# Substitutions in a minibinder against a streptococcal GNAT acetyltransferase

The target is a GNAT family acetyltransferase from Streptococcus, possibly a single domain of it. The site spans helices, strands and loops, and mixes aromatic, aliphatic and polar side chains.

Target sequence: MKHIYLKYLEEKDYSAWLEGFSDRLPSQSPFDDGLLDMTICTESCFADLVAKHRDFREKDQQYIWGIYDAKNGKHVGMVNLFVLARDDFQWAEIGYTIHNQFWRQGYVRAMLGELKKVSRELGFHRLEAHVDLQNIPSQNLLEQADFYLEGVRKQFQKEDQEWKDRQVFVYILD

Starting minibinder, 70 residues: MSDRDLLIELRAADGNSFLTNVPEGADRDQLRNSVRVMRIQFGEPMRHSPFAHEEDAIDALARRLEEARR

Modelled complex:
Amino acid sequence: MKHIYLKYLEEKDYSAWLEGFSDRLPSQSPFDDGLLDMTICTESCFADLVAKHRDFREKDQQYIWGIYDAKNGKHVGMVNLFVLARDDFQWAEIGYTIHNQFWRQGYVRAMLGELKKVSRELGFHRLEAHVDLQNIPSQNLLEQADFYLEGVRKQFQKEDQEWKDRQVFVYILD
Amino acid sequence: MSDRDLLIELRAADGNSFLTNVPEGADRDQLRNSVRVMRIQFGEPMRHSPFAHEEDAIDALARRLEEARR
């Protein structure tokens, strides 16, 4: 099993973060950007990103973590938790990206385990992932992490000039 | 490289703004790369990313770049 940790990005994390993006392979799917020219993301741009992430979480709007391999400290990807409602709901939407050189190595399962822990600490009761009907790998990974398919939101999200259905996978935190 | 980068501000529909560097002489492929790098700031699954519709975001960035050149 992979050991990972979730960490809010800090300015000092620039080199590890940049290495993760720089080591990407060419795109391997329609939704994988693959290798990007990261030279436009300077240290000052990264500092702005760090400040934006801090502002989002200080306002309880969303929480964004870097995913790191605990053995070697490599930046593996990013995971988001977007607050949908607090009070009597304690409800969030989640999303993640793993750099494609790390696919099929158990990082998603490890990350989802850690995400549940930090989400519980933040007081959430209900996590949702909204998944394209054609994205079978994501469906399988969520089910293996004990998310369950609650239903399909019809024509829920606009993509490429078309309103697309989305599966709603749910995890209920105790 | 001899090309200069310009610092461009884009505003999201939710009122948030962010800055990105864009080569002054950027072609459309370079603008697409900038859009994709900027999406990192919001994460791909973010519901309110201003860059969800890639071609529209590229057009917006191109307009801002042209304004900045003046």

All structures and outcomes here are computed, not measured. Each mutant is made from and compared with the working design, the best so far.

## p.Val37Glu

Q: Would p.Val37Glu be a step backward for this binder?

A: Yes, predicted binding worsens sharply. In the binder's first helix, Val37 rests against target Leu36, Met38 and Ile40. The mutant cannot be placed reliably, plausibly because a charge is costly to bury in this nonpolar patch. Valine stays.

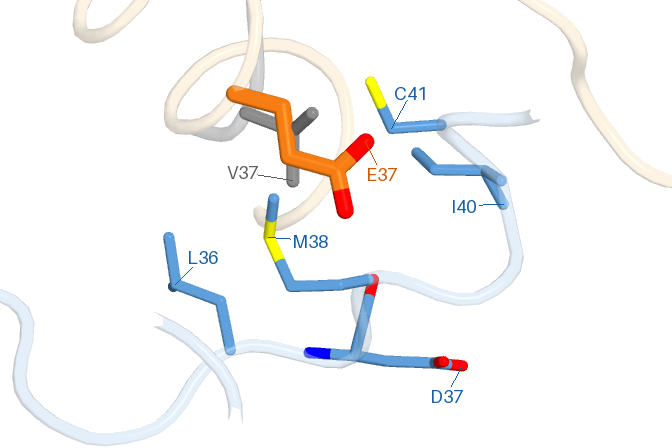
p.Val37Glu laid onto the earlier pose near target Leu36, Met38 and Ile40, with the old side chain gray, the new orange and target residues blue. Each close-up shows one of several predicted models, with close polar atoms joined by dashes; a bond that most other predictions lack is treated as absent in the text.

## p.Val37Leu

Q: Is the p.Val37Leu mutant likely to gain or lose affinity?

A: It is predicted to gain. Leucine keeps valine's partners and also reaches target Phe21 and Cys41, suggesting that a longer hydrophobic side chain fills the patch better. Leu37 enters the working design.

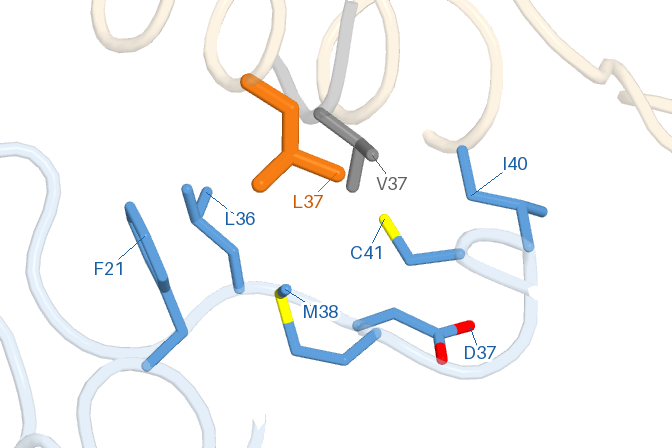
p.Val37Leu among target Phe21, Leu36, Met38, Ile40 and Cys41.

## p.Phe42Ser, p.Arg47Ile and p.His48Met

Q: What would you expect from p.Phe42Ser, p.Arg47Ile and p.His48Met together?

A: Expect weaker binding. First-helix Phe42 touches target Leu49, Lys52, His53, Phe56 and Ile64, whereas serine offers only a backbone hydrogen bond to target Asn80. In the second helix, Ile47 trades arginine's salt bridge with target Glu93 for contact with His130 and Phe156, while Met48 stays against target Phe82. The pose shifts. Losing the aromatic ring may matter, but no substitution is isolated, and none is kept.

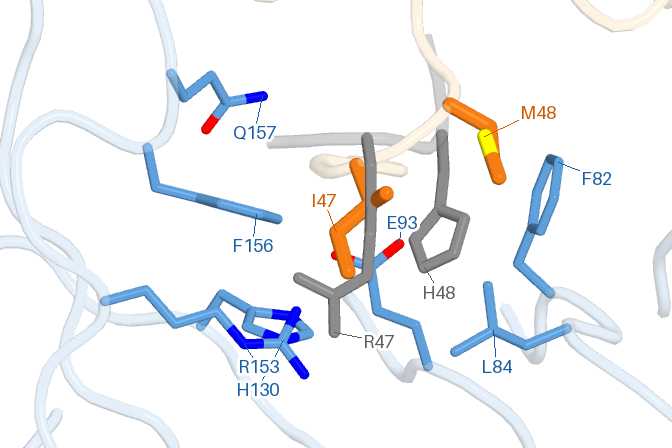
p.Arg47Ile and p.His48Met near target Phe82, Glu93, His130 and Phe156, with the old binder laid onto the new pose.

## p.Leu37Arg

Q: Would p.Leu37Arg set the binder back?

A: Yes, modelled binding is far worse. Leucine nestles among target Phe21, Leu36, Met38, Ile40 and Cys41, but arginine yields no trustworthy pose. This patch seems to reject either charge, and leucine remains.

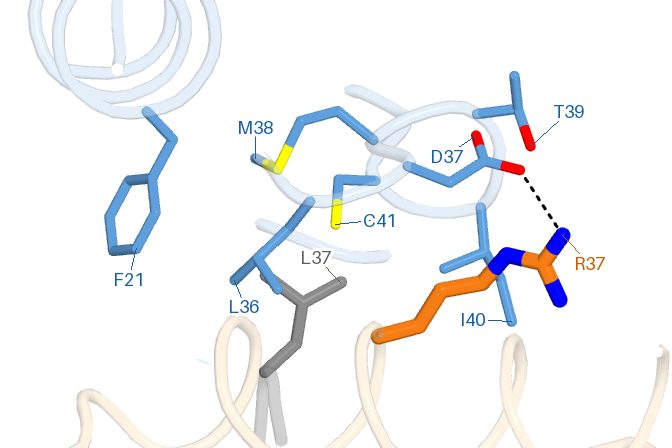
p.Leu37Arg beside target Phe21, Leu36, Met38 and Ile40.

## p.Pro45Ala and p.His53Asp

Q: Is affinity likely to rise or fall with p.Pro45Ala and p.His53Asp?

A: It is predicted to rise greatly. Second-helix Pro45 touches target Phe82 and Glu93. Alanine touches target Phe56 and Phe82 and adds a backbone hydrogen bond to Gln62, perhaps using the amide hydrogen that proline lacks. In a binder loop, Asp53 stays against target Lys158 but exchanges histidine's hydrogen bond to that residue's backbone for bonds to the Asp160 and Gln161 backbones and the Gln161 side chain. Either substitution could drive the gain, and both are carried forward.

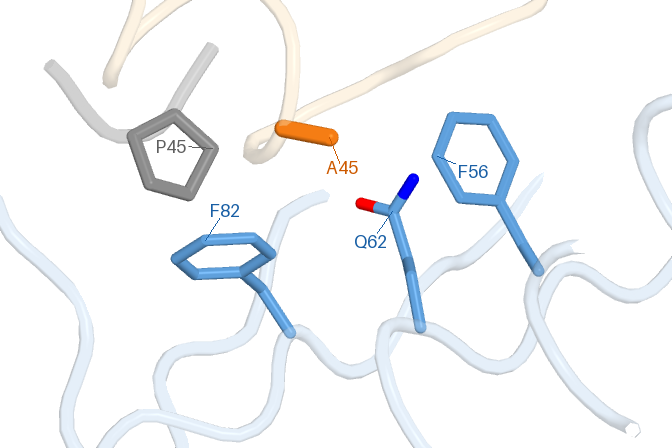
p.Pro45Ala near target Phe56, Gln62 and Phe82, with the old binder laid onto the new pose.

## p.Glu44Gln and p.Asp56Glu

Q: What should happen with p.Glu44Gln and p.Asp56Glu?

A: Expect much weaker binding. In the second helix, Gln44 retains glutamate's contacts with target Gln62, Phe82 and Glu93 but loses Asn80, Ile94 and Gly95. In the third, Glu56 preserves aspartate's salt bridge to target Lys158 but drops its hydrogen bond to Gln161. Binder Ala45 also loses its bond to target Gln62. Even conservative substitutions can apparently upset this polar network, and the pair is set aside.

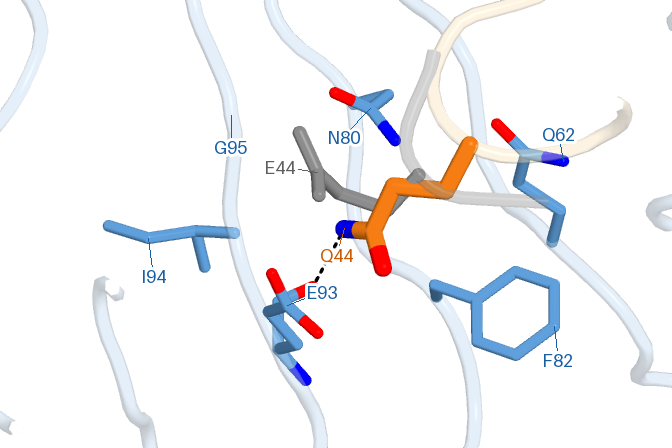
p.Glu44Gln near target Gln62, Asn80, Phe82 and Glu93.

## p.Glu44Ser

Q: Would p.Glu44Ser be a step backward?

A: No, the prediction is more like standing still. Serine packs less extensively but hydrogen-bonds to target Asn80 and Glu93, and removes a negative charge near the latter. These effects may cancel. The working design keeps Glu44.

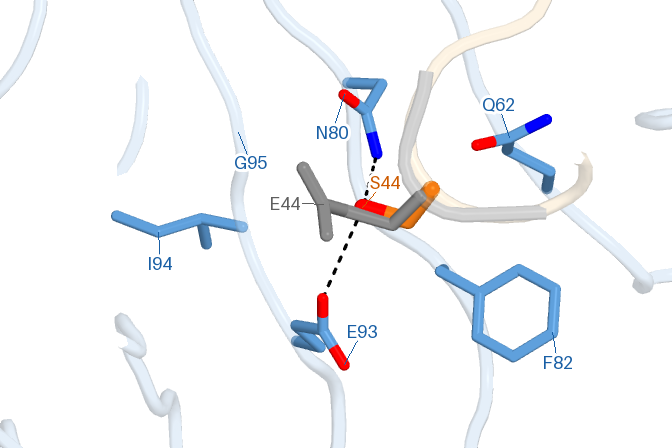
p.Glu44Ser near target Gln62, Asn80, Phe82 and Glu93.

## p.Ile40Leu and p.Glu44Pro

Q: Is a mutant with p.Ile40Leu and p.Glu44Pro likely to gain or lose affinity?

A: Likely neither; computed affinity holds. First-helix Leu40 keeps isoleucine's contact with target Phe21 and adds Thr97. Pro44 preserves most of glutamate's packing, shedding both the backbone bonds to target Gln62 and Asn80 and the like charge near Glu93. Gains may offset losses, and neither substitution is adopted.

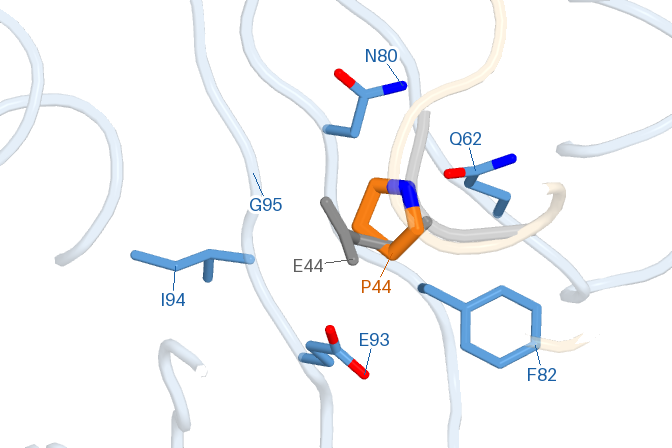
p.Glu44Pro near target Asn80, Phe82, Glu93 and Gly95.

## p.Ile40Ser, p.Glu44Met and p.Asp53Trp

Q: What would you expect from p.Ile40Ser, p.Glu44Met and p.Asp53Trp?

A: Expect far weaker binding. Ser40 still meets target Phe21 and adds a hydrogen bond to Arg24, but Met44 only grazes target Asn80 and Gly95. Trp53 lies along target Glu159 to Gln161 and bonds to Asp160, without aspartate's bonds to the backbone. The lost polar anchoring is a plausible cause, though the effects cannot be separated. All are discarded.

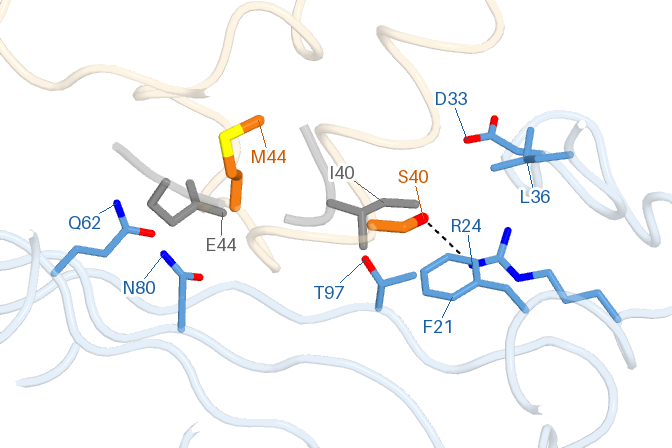
p.Glu44Met and p.Ile40Ser near target Phe21, Arg24, Gln62 and Asn80.

## p.Asp5Leu

Q: Would p.Asp5Leu cost the binder ground?

A: No, predicted binding stays about level. In the first strand, aspartate and leucine both touch target Ile40, so the added hydrophobicity seems to buy little alone. The working design is unchanged.

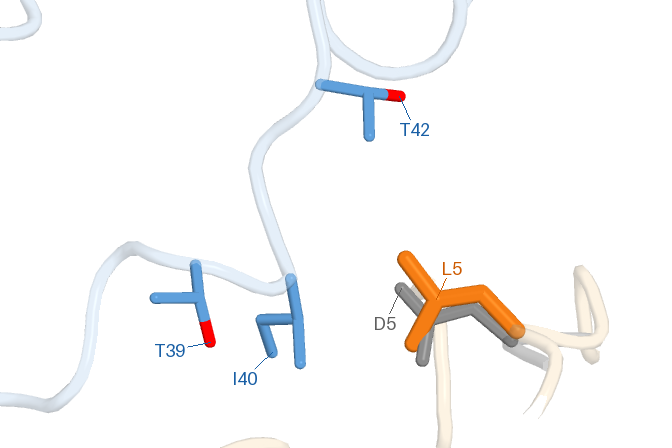
p.Asp5Leu beside target Thr39, Ile40 and Thr42.

## p.Asp5Leu, p.Leu19Phe and p.Glu55Ile

Q: Should affinity rise or fall with p.Asp5Leu, p.Leu19Phe and p.Glu55Ile?

A: A rise is predicted. Second-strand Leu19 touches target Asp48 and Leu49, and phenylalanine extends that reach to Cys45 and Lys52. Binder Leu5 and third-helix Ile55 keep their predecessors' partners, target Ile40 and Gln161 respectively. The broader ring may help, as may removing a charge near an acidic target loop. All three join the working design.

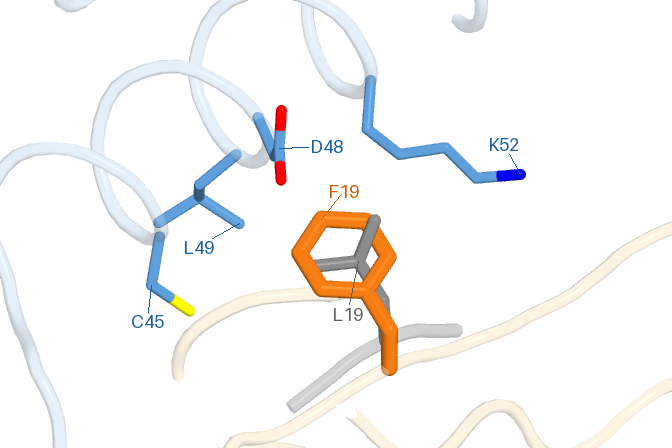
p.Leu19Phe beside target Cys45, Asp48, Leu49 and Lys52.

## p.Ile55Val

Q: What would follow from p.Ile55Val?

A: Expect roughly unchanged binding. Both side chains lean on target Gln161, so isoleucine's extra carbon appears dispensable. The working design retains Ile55.

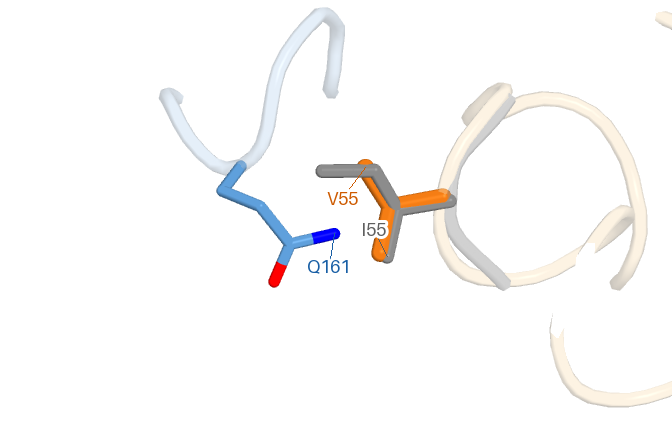
p.Ile55Val beside target Gln161.

## p.Ala45Ser, p.Asp53Lys and p.Asp56Leu

Q: Would p.Ala45Ser, p.Asp53Lys and p.Asp56Leu be a step backward?

A: Yes, a large one in predicted binding. Ser45 gives up alanine's contacts with target Phe56, Gln62 and Phe82 and merely brushes Glu93 and Gln157. Binder Lys53 and Leu56 find no lasting partners, whereas the aspartates engage target Lys158 and Gln161. Acidic side chains probably suit that lysine's surroundings better, although the serine may share the blame. None is kept.

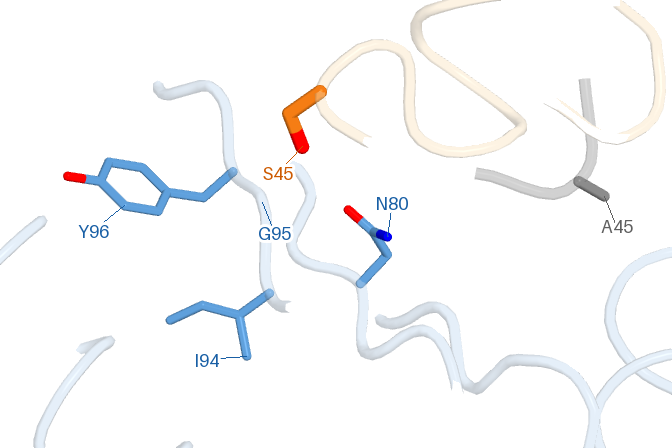
p.Ala45Ser near target Asn80, Ile94, Gly95 and Tyr96, with the old binder laid onto the new pose.

## p.Phe42Ile and p.His48Met

Q: Are p.Phe42Ile and p.His48Met likely to add or cost affinity?

A: They are predicted to cost it. Ile42 keeps phenylalanine's contacts with target Phe56 and Gln62 but misses Leu49 and Lys52. Met48 still touches target Phe82 but lacks histidine's hydrogen bond to Glu93. Both mutants that replace binder Phe42 also carry Met48, so either position could be responsible. The working design stands.

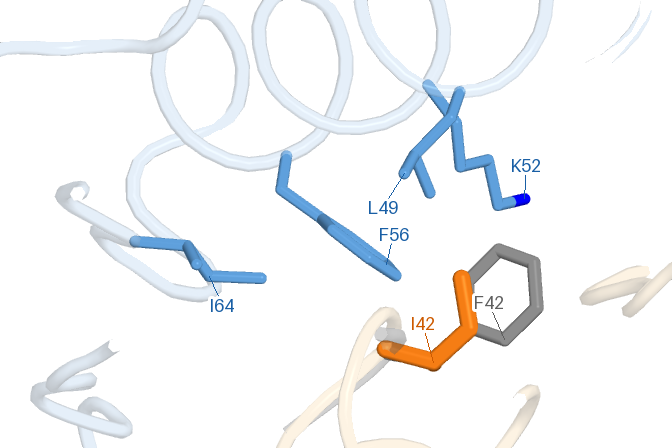
p.Phe42Ile among target Leu49, Lys52, Phe56 and Ile64.

## p.Pro23Phe, p.Ser34Phe and p.Ile40Met

Q: What would you expect from p.Pro23Phe, p.Ser34Phe and p.Ile40Met?

A: Expect much weaker binding. Second-strand Phe23 and first-helix Phe34 both press on target Ile40, which the proline touches and the serine only skims. Binder Met40 reaches beyond target Phe21 to Leu36 and Thr97. Yet the pose shifts: binder Leu5 leaves target Ile40, and binder Asn16 and Phe19 lose target Lys52. The added bulk may crowd the interface, and the mutant is dropped.

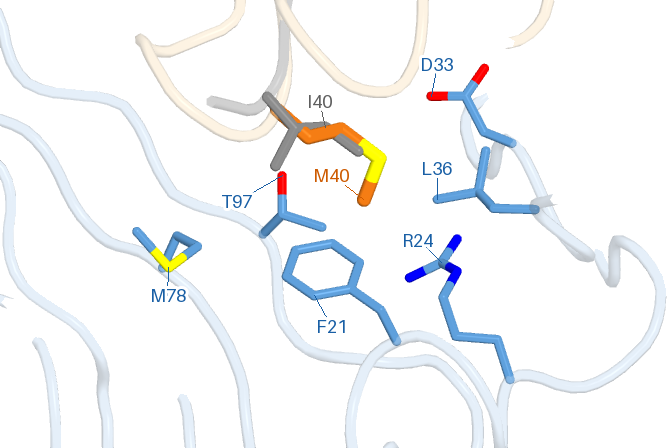
p.Ile40Met near target Phe21, Leu36, Met78 and Thr97.

## The resulting design and the target's preferences

The best design carries p.Asp5Leu, p.Leu19Phe, p.Val37Leu, p.Pro45Ala, p.His53Asp and p.Glu55Ile. Its predicted binding is far better than the start's, and its interface is modelled with confidence.

Final sequence: MSDRLLLIELRAADGNSFFTNVPEGADRDQLRNSVRLMRIQFGEAMRHSPFADEIDAIDALARRLEEARR

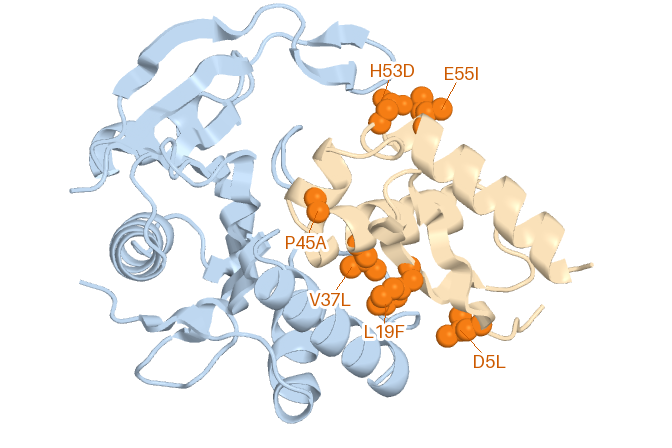
The final complex, with the target pale blue, the binder pale orange and side chains that differ from the start as orange spheres.

The predictions favor a hydrophobic side chain at binder position 37, leucine over valine, facing target Leu36, Met38 and Ile40. On evidence from combined substitutions, they also favor aromatic Phe19 and Phe42 against target Leu49 and Lys52, small Ala45 with its backbone available to target Gln62, and His48 bonding to target Glu93. Short, acidic Asp53 and Asp56 appear to suit the target stretch from Lys158 to Gln161.

Binder positions 5 and 55 allow some variation, and position 44 accepts serine, or proline alongside Leu40. The predictions argue against charge at position 37, combinations that strip hydrogen bonds from positions 44, 45, 53 and 56, and adding bulky rings at positions 23 and 34 together with methionine at 40.